# A nanobody against a bacterial nucleotidyl transferase domain

The surface this nanobody covers combines a helical face bearing aromatic and aliphatic side chains, neighbouring strands, and loops, with charged residues among them. It belongs to a bacterial polymerase nucleotidyl transferase domain-containing protein. Every structure and binding effect described here is computed, not measured.

Target sequence: MNKVYILKFLKDHKKELKENFGLVRIGLFGSYAKDMANDESDIDIYVEFKDKNFKNIAGLWNYLEEQFSKKVDLFYIHKNMRKSLKNNIEKEVIYG

Starting nanobody (VHH): QVQLQESGGGLVQPGGSLRLSCAASGFIFSDEYMSWVRQAPGEGREWVSSISGDGRFKYYADSVKGRFTIARDNVKNTLYLLMDSLKSDDTAVYYCAKIVIDPYTGKYERYWGQGTQVTVSS

In silico complex, binder last:
């Protein structure tokens, strides 16, 4: 599991992900995006949903974990979010 | 400290009915979308139904639409799933579930209880 595989998957399945899970955008950040991941690293995924409902969020989450066979953490930039975390995501994120 | 406790499962014949309950604590229940998911043996978890915090918007998977009804009691902090016309395919562990976002980290968090077994067999 590496950055190239994850980004290719997100790009190749972009239409399916948008239609099935109501996504606006999806991107990779964190250790995998920086090529610093190890076998214990979680995959950090930035998501924007058109409609934030359980079906869309849980559906995407389960789908990605199943496809990648690794733990996935989902993130969204919230206006009250720690500024350093927000800046890190914005700096690091690579959109599919 | 989110706590979710499901109950009301059991053994029922095809065509029968069950009412599942979920006691919720550790959060402001009326502010939250709540959901039911289920897991049949050897399968992943399947979304069943969701309800908005005020109860105005209800959503159902196609497989249960017209047979299941989701409801909530915001005074008792309890979520319900009324299941009618049960089929063998409905056999699963049913979980009360929620997803939230931590406003400071931006991280989504998943919560569910221990589940309650529903078995539909002739």
């Amino acid at each position: 599991m590496n950055k190239v595989y994850i980004l290719k998957f997100l790009k190749d399945h972009k239409k399916e992900l948008k239609e099935n899970f109501g996504l606006v955008r999806i991107g990779l950040f964190g250790s995998y995006a920086k090529d610093m991941a190890n076998d214990e690293s979680d995959i950090d995924i930035y998501v924007e949903f058109k409609d934030k409902n359980f079906k869309n969020i849980a559906g995407l989450w389960n789908y990605l974990e199943e496809q990648f066979s690794k733990k996935v953490d989902l993130f969204y930039i919230h206006k009250n979010m720690r500024k350093s975390l927000k800046n890190n995501i914005e700096k690091e994120v690579i959109y599919g | 400290q989110v706590q979710l406790q499901e109950s009301g499962g059991g053994l029922v014949q095809p065509g029968g009915s069950l009412r599942l309950s979920c006691a919720a604590s550790g959060f402001i229940f009326s502010d939250e979308y709540m959901s039911w998911v289920r897991q049949a043996p050897g399968e992943g978890r399947e979304w069943v139904s969701s309800i908005s915090g005020d109860g105005r918007f209800k959503y159902y998977a196609d497989s249960v639409k017209g047979r299941f009804t989701i409801a909530r009691d915001n005074v008792k902090n309890t979520l319900y799933l009324l299941m009618d016309s049960l089929k063998s395919d409905d056999t699963a562990v049913y979980y009360c579930a929620k997803i939230v976002i931590d406003p400071y980290t931006g991280k989504y968090e998943r919560y569910w209880g221990q589940g309650t077994q529903v078995t539909v067999s002739s």

Residues are numbered sequentially along each chain, without an antibody numbering scheme. At the start, binder Ser35, Val37, Trp47, Ala97 and Ile99 surround target Phe54 on the helical face. In the binder's CDR3 loop, Gly106 and Tyr108 form backbone hydrogen bonds with target strand residues Tyr76 and Leu74, while Lys107 and Arg110 make salt bridges to target Asp73 and Glu65.

Each step modifies the incumbent, the best design so far, and its changes carry forward only if the variant ranks higher.

## 1. Y33E+S50E

The call for Y33E+S50E is that predicted binding is up, and this variant becomes the incumbent. In CDR2, Ser50 only grazes target Phe54, whereas the longer Glu50 hydrogen-bonds to its backbone. CDR1 position 33 has no stable target contact as either tyrosine or glutamate. The new bond is a plausible source of the gain, but the two changes are not tested separately.

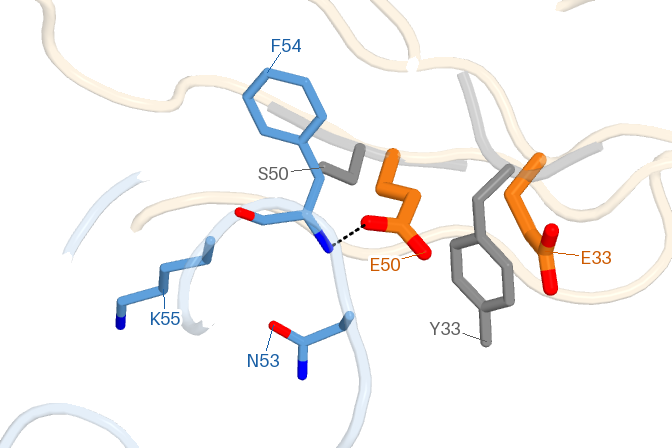
S50E and Y33E beside target Asn53, Phe54 and Lys55, with old side chains gray, new ones orange and target residues blue. Throughout, dashed lines are the polar contacts of just the one model drawn; a bond that most other predictions lack is treated as absent in the text.

## 2. P103L+T105K

If we introduce P103L+T105K, we expect much looser binding, so the incumbent stays. In CDR3, Pro103 rests against target His78 and shares a backbone hydrogen bond with Met81. Leu103 touches target Tyr76 and His78 but lacks that bond. Thr105 lies against target Leu85, while Lys105 only skims that area.

Binder Asp102 gains a backbone hydrogen bond to target Tyr76 and binder Tyr104 meets target Arg82, but binder Tyr108 loses target Phe75. Removing the rigid proline and placing a positive charge near target Arg82 may both unsettle the loop.

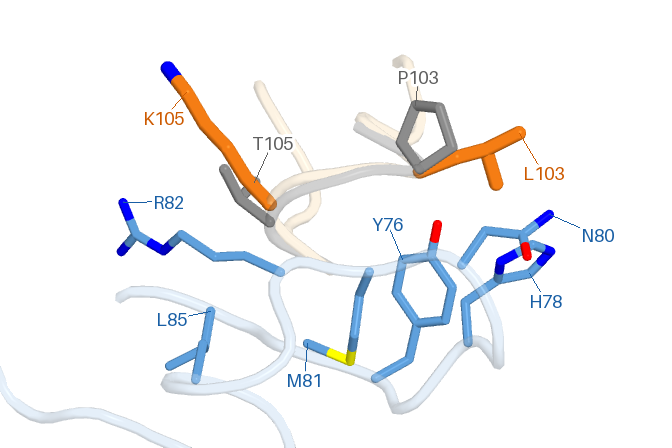
P103L and T105K with target Tyr76, His78, Met81, Arg82 and Leu85.

## 3. P103Q+T105N

Carrying P103Q+T105N, the binder is predicted to hold the target more weakly than the incumbent does, and the pair is dropped. Gln103 keeps contact with target His78 but loses the backbone bond to Met81. Asn105 trades packing against target Leu85 for a hydrogen bond to Arg82. Again, binder Tyr104 gains target Arg82 and binder Tyr108 loses target Phe75. The new contacts apparently do not repay the lost ones.

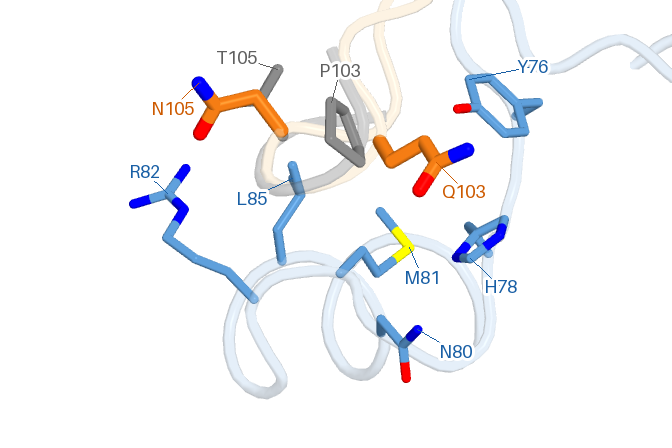
P103Q and T105N with target His78, Met81, Arg82 and Leu85.

## 4. T105N+R110K

Variant T105N+R110K, predicted outcome: far looser than the incumbent, and not kept. Asn105 again exchanges target Leu85 for a bond to Arg82, with the same shifts at binder Tyr104 and Tyr108. Further along CDR3, Lys110 preserves both the contact with target Trp61 and the salt bridge to Glu65. Arginine's flat guanidinium group may suit the tryptophan ring better than lysine's amine, but the contacts do not explain so large a loss.

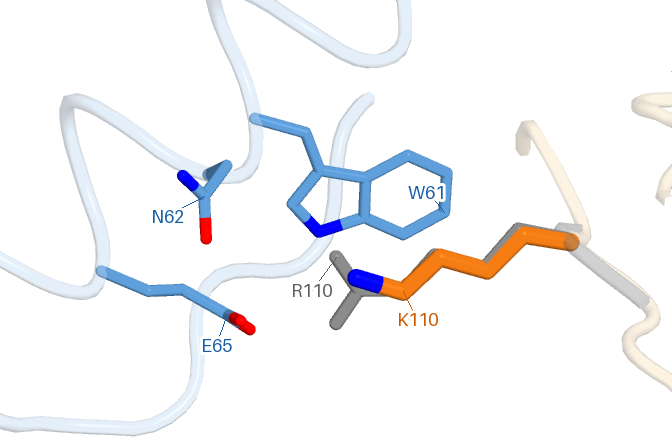
R110K with target Trp61, Asn62 and Glu65.

## 5. S35R+E50F

For S35R+E50F, the computed call is that binding is sharply down, and the incumbent stands. Beforehand, CDR1 Ser35 sits against target Phe54 and binder Glu50 bonds to that residue's backbone. The variant cannot be placed reliably on the target, so its contacts are unknown. A long, charged arginine may crowd the space that receives the target's ring, and a phenylalanine side chain at 50 cannot make the hydrogen bond.

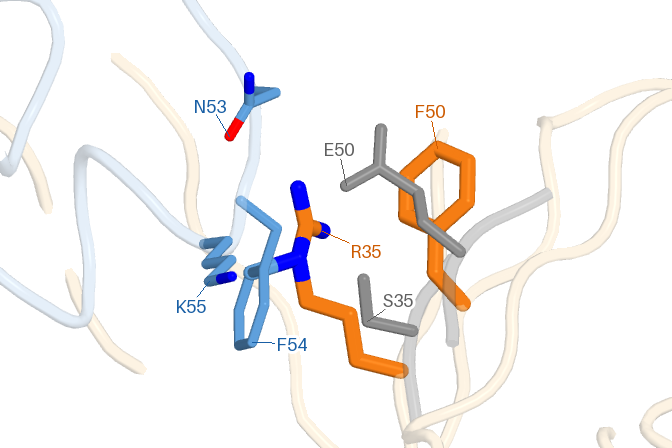
E50F and S35R with target Asn53, Phe54 and Lys55.

## 6. V100S+Y104L

With V100S+Y104L introduced, we expect tighter binding, and both CDR3 changes join the incumbent. Position 100 makes no lasting target contact before or after. Leu104 keeps the hydrogen bond that Tyr104 makes to target Arg82, which runs between backbones and needs no particular side chain. The contacts leave this gain unexplained, though an effect on the loop's preferred shape is possible.

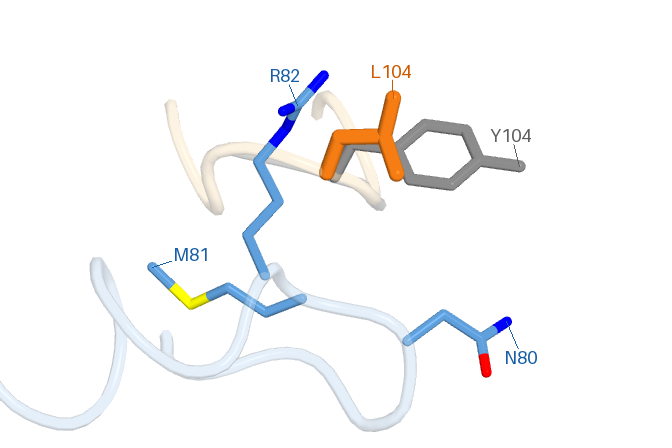
Y104L with target Asn80, Met81 and Arg82.

## 7. K98E+E109D

With K98E+E109D, the modelled interaction is weaker than the incumbent's, so neither change is kept. Binder position 98 only brushes target Phe54, and position 109 only brushes target Trp61, in both designs. Direct contacts therefore offer no explanation. Reversing one charge and shortening another charged side chain might disturb how CDR3 supports itself.

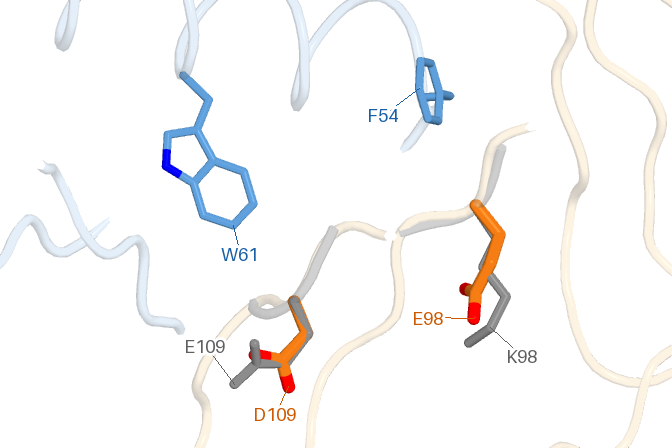
K98E and E109D with target Phe54 and Trp61.

## 8. E33W+R110T

Variant E33W+R110T, predicted outcome: looser than the incumbent, and set aside. Trp33 reaches target Lys52 and Asn53, where Glu33 has no steady partner. Binder Glu50 adds contacts with target Asn53 and the Lys55 backbone, and binder Ile101 meets target Lys52.

Against this, the short, neutral Thr110 loses the salt bridge to target Glu65 and scarcely reaches Trp61, while binder Thr105 leaves target Leu85. These losses seem to outweigh the added packing.

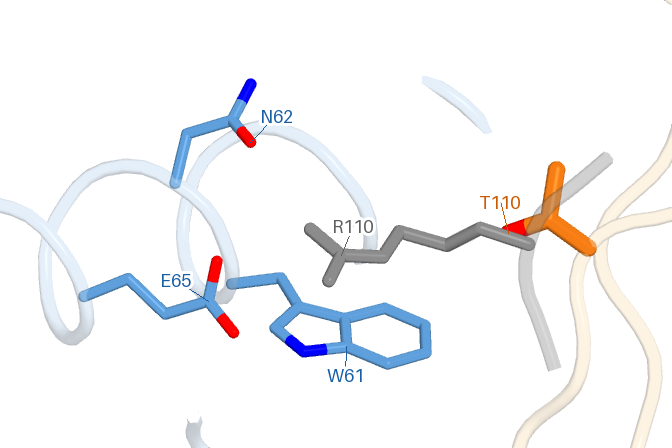
R110T with target Trp61, Asn62 and Glu65.

## 9. E50S+G106N

The call for E50S+G106N is that predicted binding is up, making this the new incumbent. Asn106 retains glycine's backbone bond to target Tyr76 and now also lies against that residue. Returning to Ser50 gives up the hydrogen bond to the backbone of target Phe54, but binder Glu33 takes it over and settles against target Asn53 and Phe54.

Binder Pro103 and Leu104 lose their contacts with target His78, Met81 and Arg82, so these appear dispensable here. The gain may reflect the added packing, the handover between glutamates, or both.

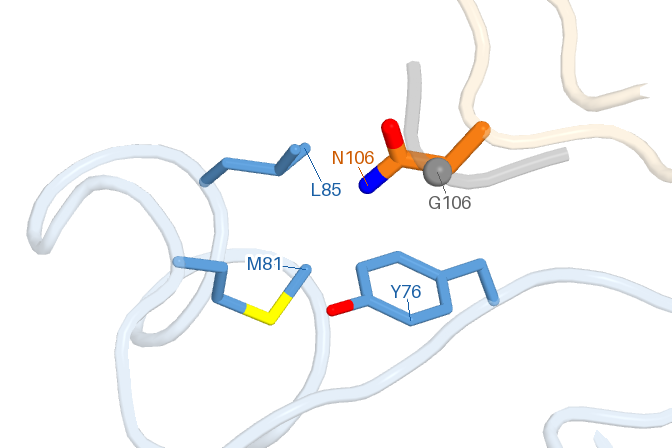
G106N with target Tyr76, Met81 and Leu85.

## 10. A97D+Y108R

If we make A97D+Y108R, the prediction is far looser binding, and the incumbent remains. Ala97, at the base of CDR3, touches target Phe54. Tyr108 fills a largely hydrophobic site lined by target Val47, Phe49, Lys52, Ile57, Trp61, Leu74, Phe75 and Tyr76. No trustworthy bound arrangement emerges for the variant. Both changes would put charge into nonpolar surroundings, where shedding water is costly, so either could be responsible.

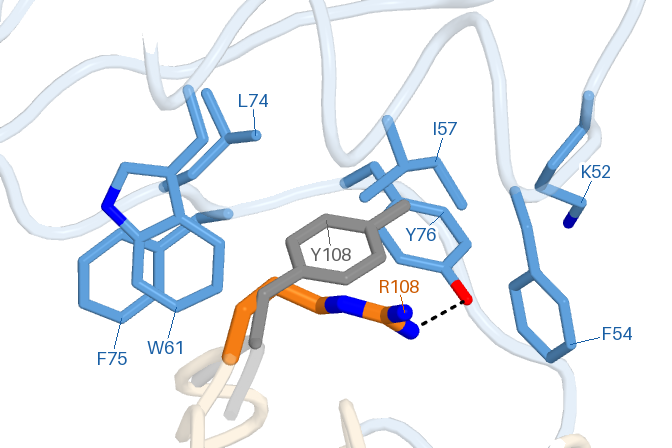
Y108R with target Lys52, Phe54, Ile57, Trp61, Leu74, Phe75 and Tyr76.

## 11. N106W+K107L

Carrying N106W+K107L, the binder forms a much weaker predicted interaction than the incumbent, and the pair is discarded. Trp106 keeps the backbone bond to target Tyr76, but its side chain lies against His78, Met81 and Leu85 instead. Leu107 still touches target Phe75 and removes a positive charge near Lys71, yet loses both packing and the salt bridge with Asp73. Binder Ile101 also leaves target Lys52. The missing ion pair and the bulk at 106 are both possible causes.

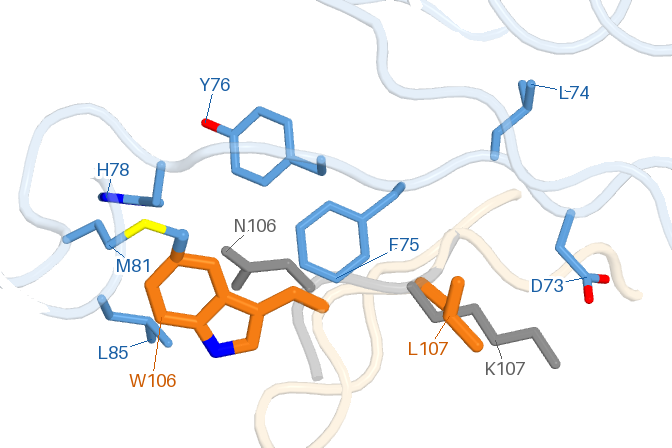
N106W and K107L with target Asp73, Phe75, Tyr76, His78, Met81 and Leu85.

## 12. N106D+Y108L

Variant N106D+Y108L, predicted outcome: about level with the incumbent, which stays. Leu108 keeps the backbone bond to target Leu74 and touches Trp61, Leu74 and Tyr76, covering less than tyrosine does.

Asp106 gives up target Tyr76 but hydrogen-bonds to His78 and the Arg82 backbone, forms a salt bridge with Arg82, and rests against Met81 and Leu85. Binder Ile101 shifts from target Lys52 to His78, and binder Leu104 gains a backbone bond to target Arg82. This new network may offset the smaller side chain at 108.

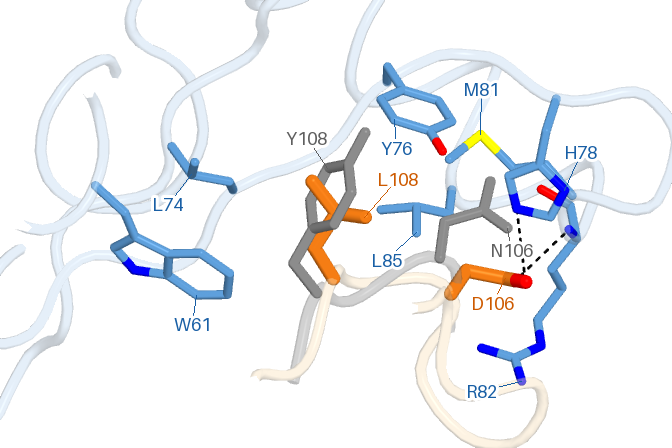
Y108L and N106D with target Trp61, Leu74, Tyr76, His78, Met81 and Arg82.

## 13. A97I+R110N

For A97I+R110N, the call is a steep fall in predicted binding, and neither change carries forward. Although larger than alanine, Ile97 makes no steady contact with target Phe54. Binder Val37 loses that residue too, and binder Glu33 loses its bond to the Phe54 backbone and its contact with target Asn53. Asn110 still touches target Trp61 but has no charge to pair with Glu65.

New contacts, from binder Arg45 to target Asn62 and from binder Asn106 to the backbone of target Tyr76, do not compensate. The branched isoleucine may distort the pocket, adding to the cost of the lost salt bridge.

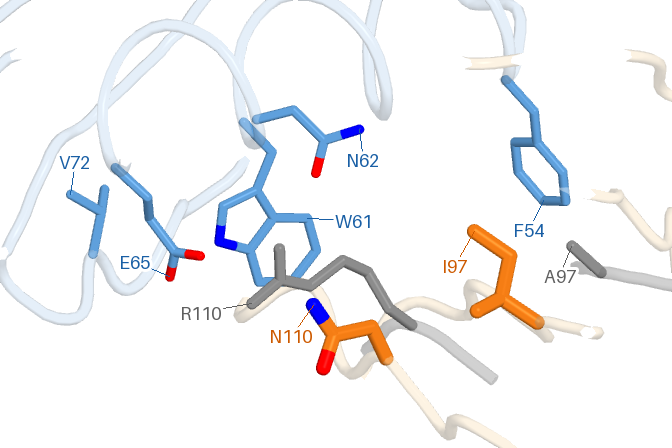
R110N and A97I with target Phe54, Trp61, Asn62 and Glu65.

## 14. Y108V+R110Y

If we introduce Y108V+R110Y, we expect looser binding, so the incumbent is unchanged. Val108 holds the backbone bond to target Leu74, but its packing shrinks to Ile57 and Leu74. Tyr110 lies against target Ala58 and Trp61 without the Glu65 salt bridge.

Binder Pro103 and Leu104 gain backbone bonds to target Arg82, binder Asn106 swaps packing against target Tyr76 for a further hydrogen bond, and binder Ile99 loses target Ala58. An underfilled hydrophobic site and the missing charge plausibly share the cost.

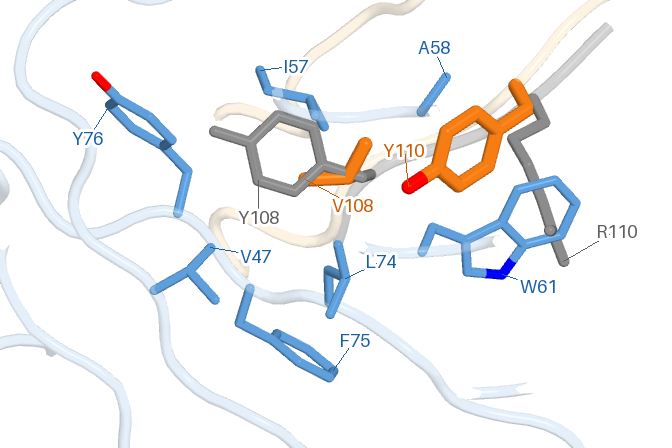
Y108V and R110Y with target Val47, Ile57, Ala58, Trp61 and Leu74.

## 15. I101F+K107M

With I101F+K107M, the computed interaction is weaker than the incumbent's, and the variant is dropped. Ile101 touches target Lys52 and Tyr76, whereas Phe101 touches Tyr76 and His78. Met107 preserves lysine's packing against target Asp73 and Phe75 but cannot form the salt bridge. Binder Asn106 also stops resting against target Tyr76, and binder Tyr108 loses target Lys52 and Phe75. The result fits a role for the charge at 107, although the larger ring at 101 may also displace its neighbours.

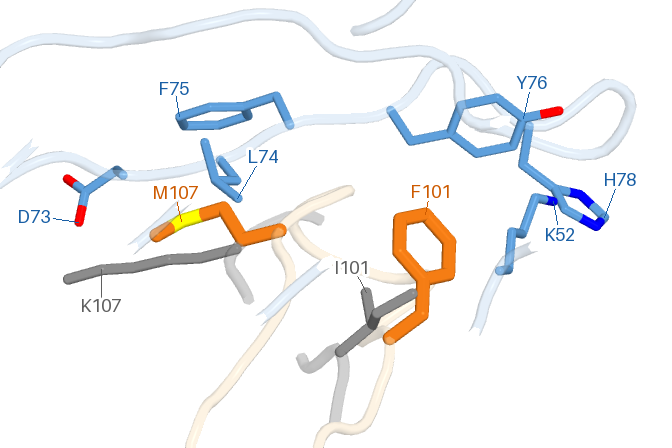
K107M and I101F with target Lys52, Asp73, Phe75, Tyr76 and His78.

## 16. S35G+T105H

Variant S35G+T105H, predicted outcome: looser than the incumbent, and not adopted. Without a side chain, Gly35 hardly reaches target Phe54. His105, like Thr105 in the incumbent, only grazes target Phe75. Binder Arg45, Ser50 and Asn106 gain packing with target Asn62, Phe54 and Met81 respectively, and binder Lys107 is no longer close to target Lys71. Meanwhile, binder Glu33 and Ile101 lose target Asn53 and Lys52. A less snug pocket around Phe54 is a reasonable, unproven explanation.

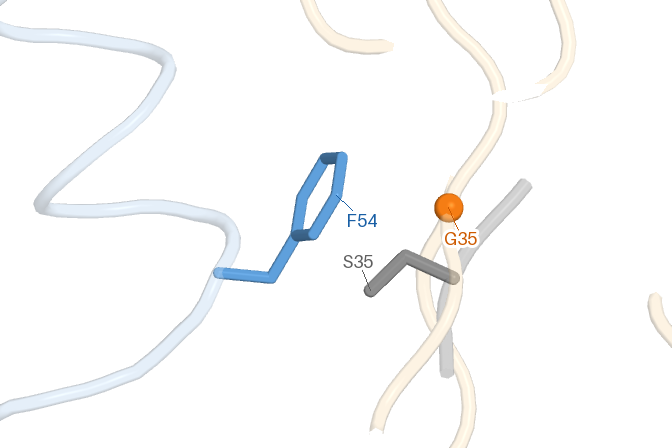
S35G with target Phe54.

## The best design

The variant from step 9 ranks highest, with predicted binding far better than that of the start. It carries Y33E+V100S+Y104L+G106N, with position 50 back at serine, and its interface is modelled with confidence.

Final sequence: QVQLQESGGGLVQPGGSLRLSCAASGFIFSDEEMSWVRQAPGEGREWVSSISGDGRFKYYADSVKGRFTIARDNVKNTLYLLMDSLKSDDTAVYYCAKISIDPLTNKYERYWGQGTQVTVSS

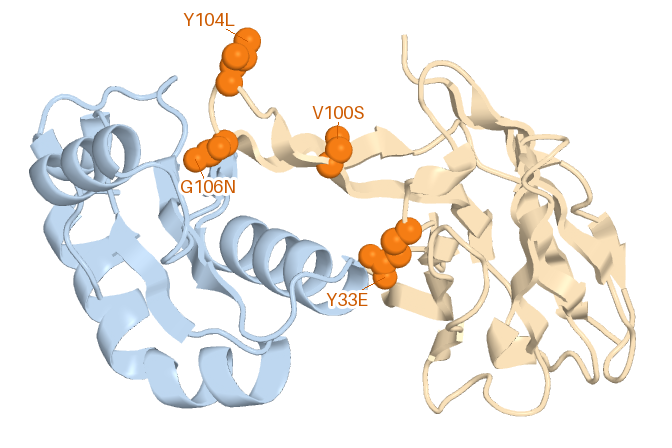
The whole final complex, with the target pale blue, the binder pale orange and side chains that differ from the start as orange spheres.

## What this target wants from a binder

Because the changes come in pairs, preferences at single positions are inferences. Around target Phe54, the predictions favor a close-fitting, uncharged pocket, with small binder residues at Ser35 and Ala97 and hydrophobic walls at Val37, Trp47 and Ile99. They also favor a glutamate that bonds to the Phe54 backbone, supplied by Glu33 in the best design.

Along the target strand, they favor backbone pairing from binder positions 106 and 108, with Asn106 and Ile101 against target Tyr76. Position 108 suits a large, mostly nonpolar side chain. Tyrosine covers the most, and leucine holds level in a variant that also has Asp106. On either side, binder Lys107 and Arg110 each combine aromatic contact with a salt bridge, to target Asp73 and Glu65 respectively. Every variant replacing either ranks lower, even the one with lysine at 110.

The predictions argue against charge or extra bulk at binder positions 35 and 97, glycine at 35, arginine or valine at 108, and loss of the positive charges at 107 and 110. Variants replacing Pro103, Thr105 or the pair Lys98 and Glu109 also fall behind, so residues that may shape CDR3 deserve care even where they have little contact with the target.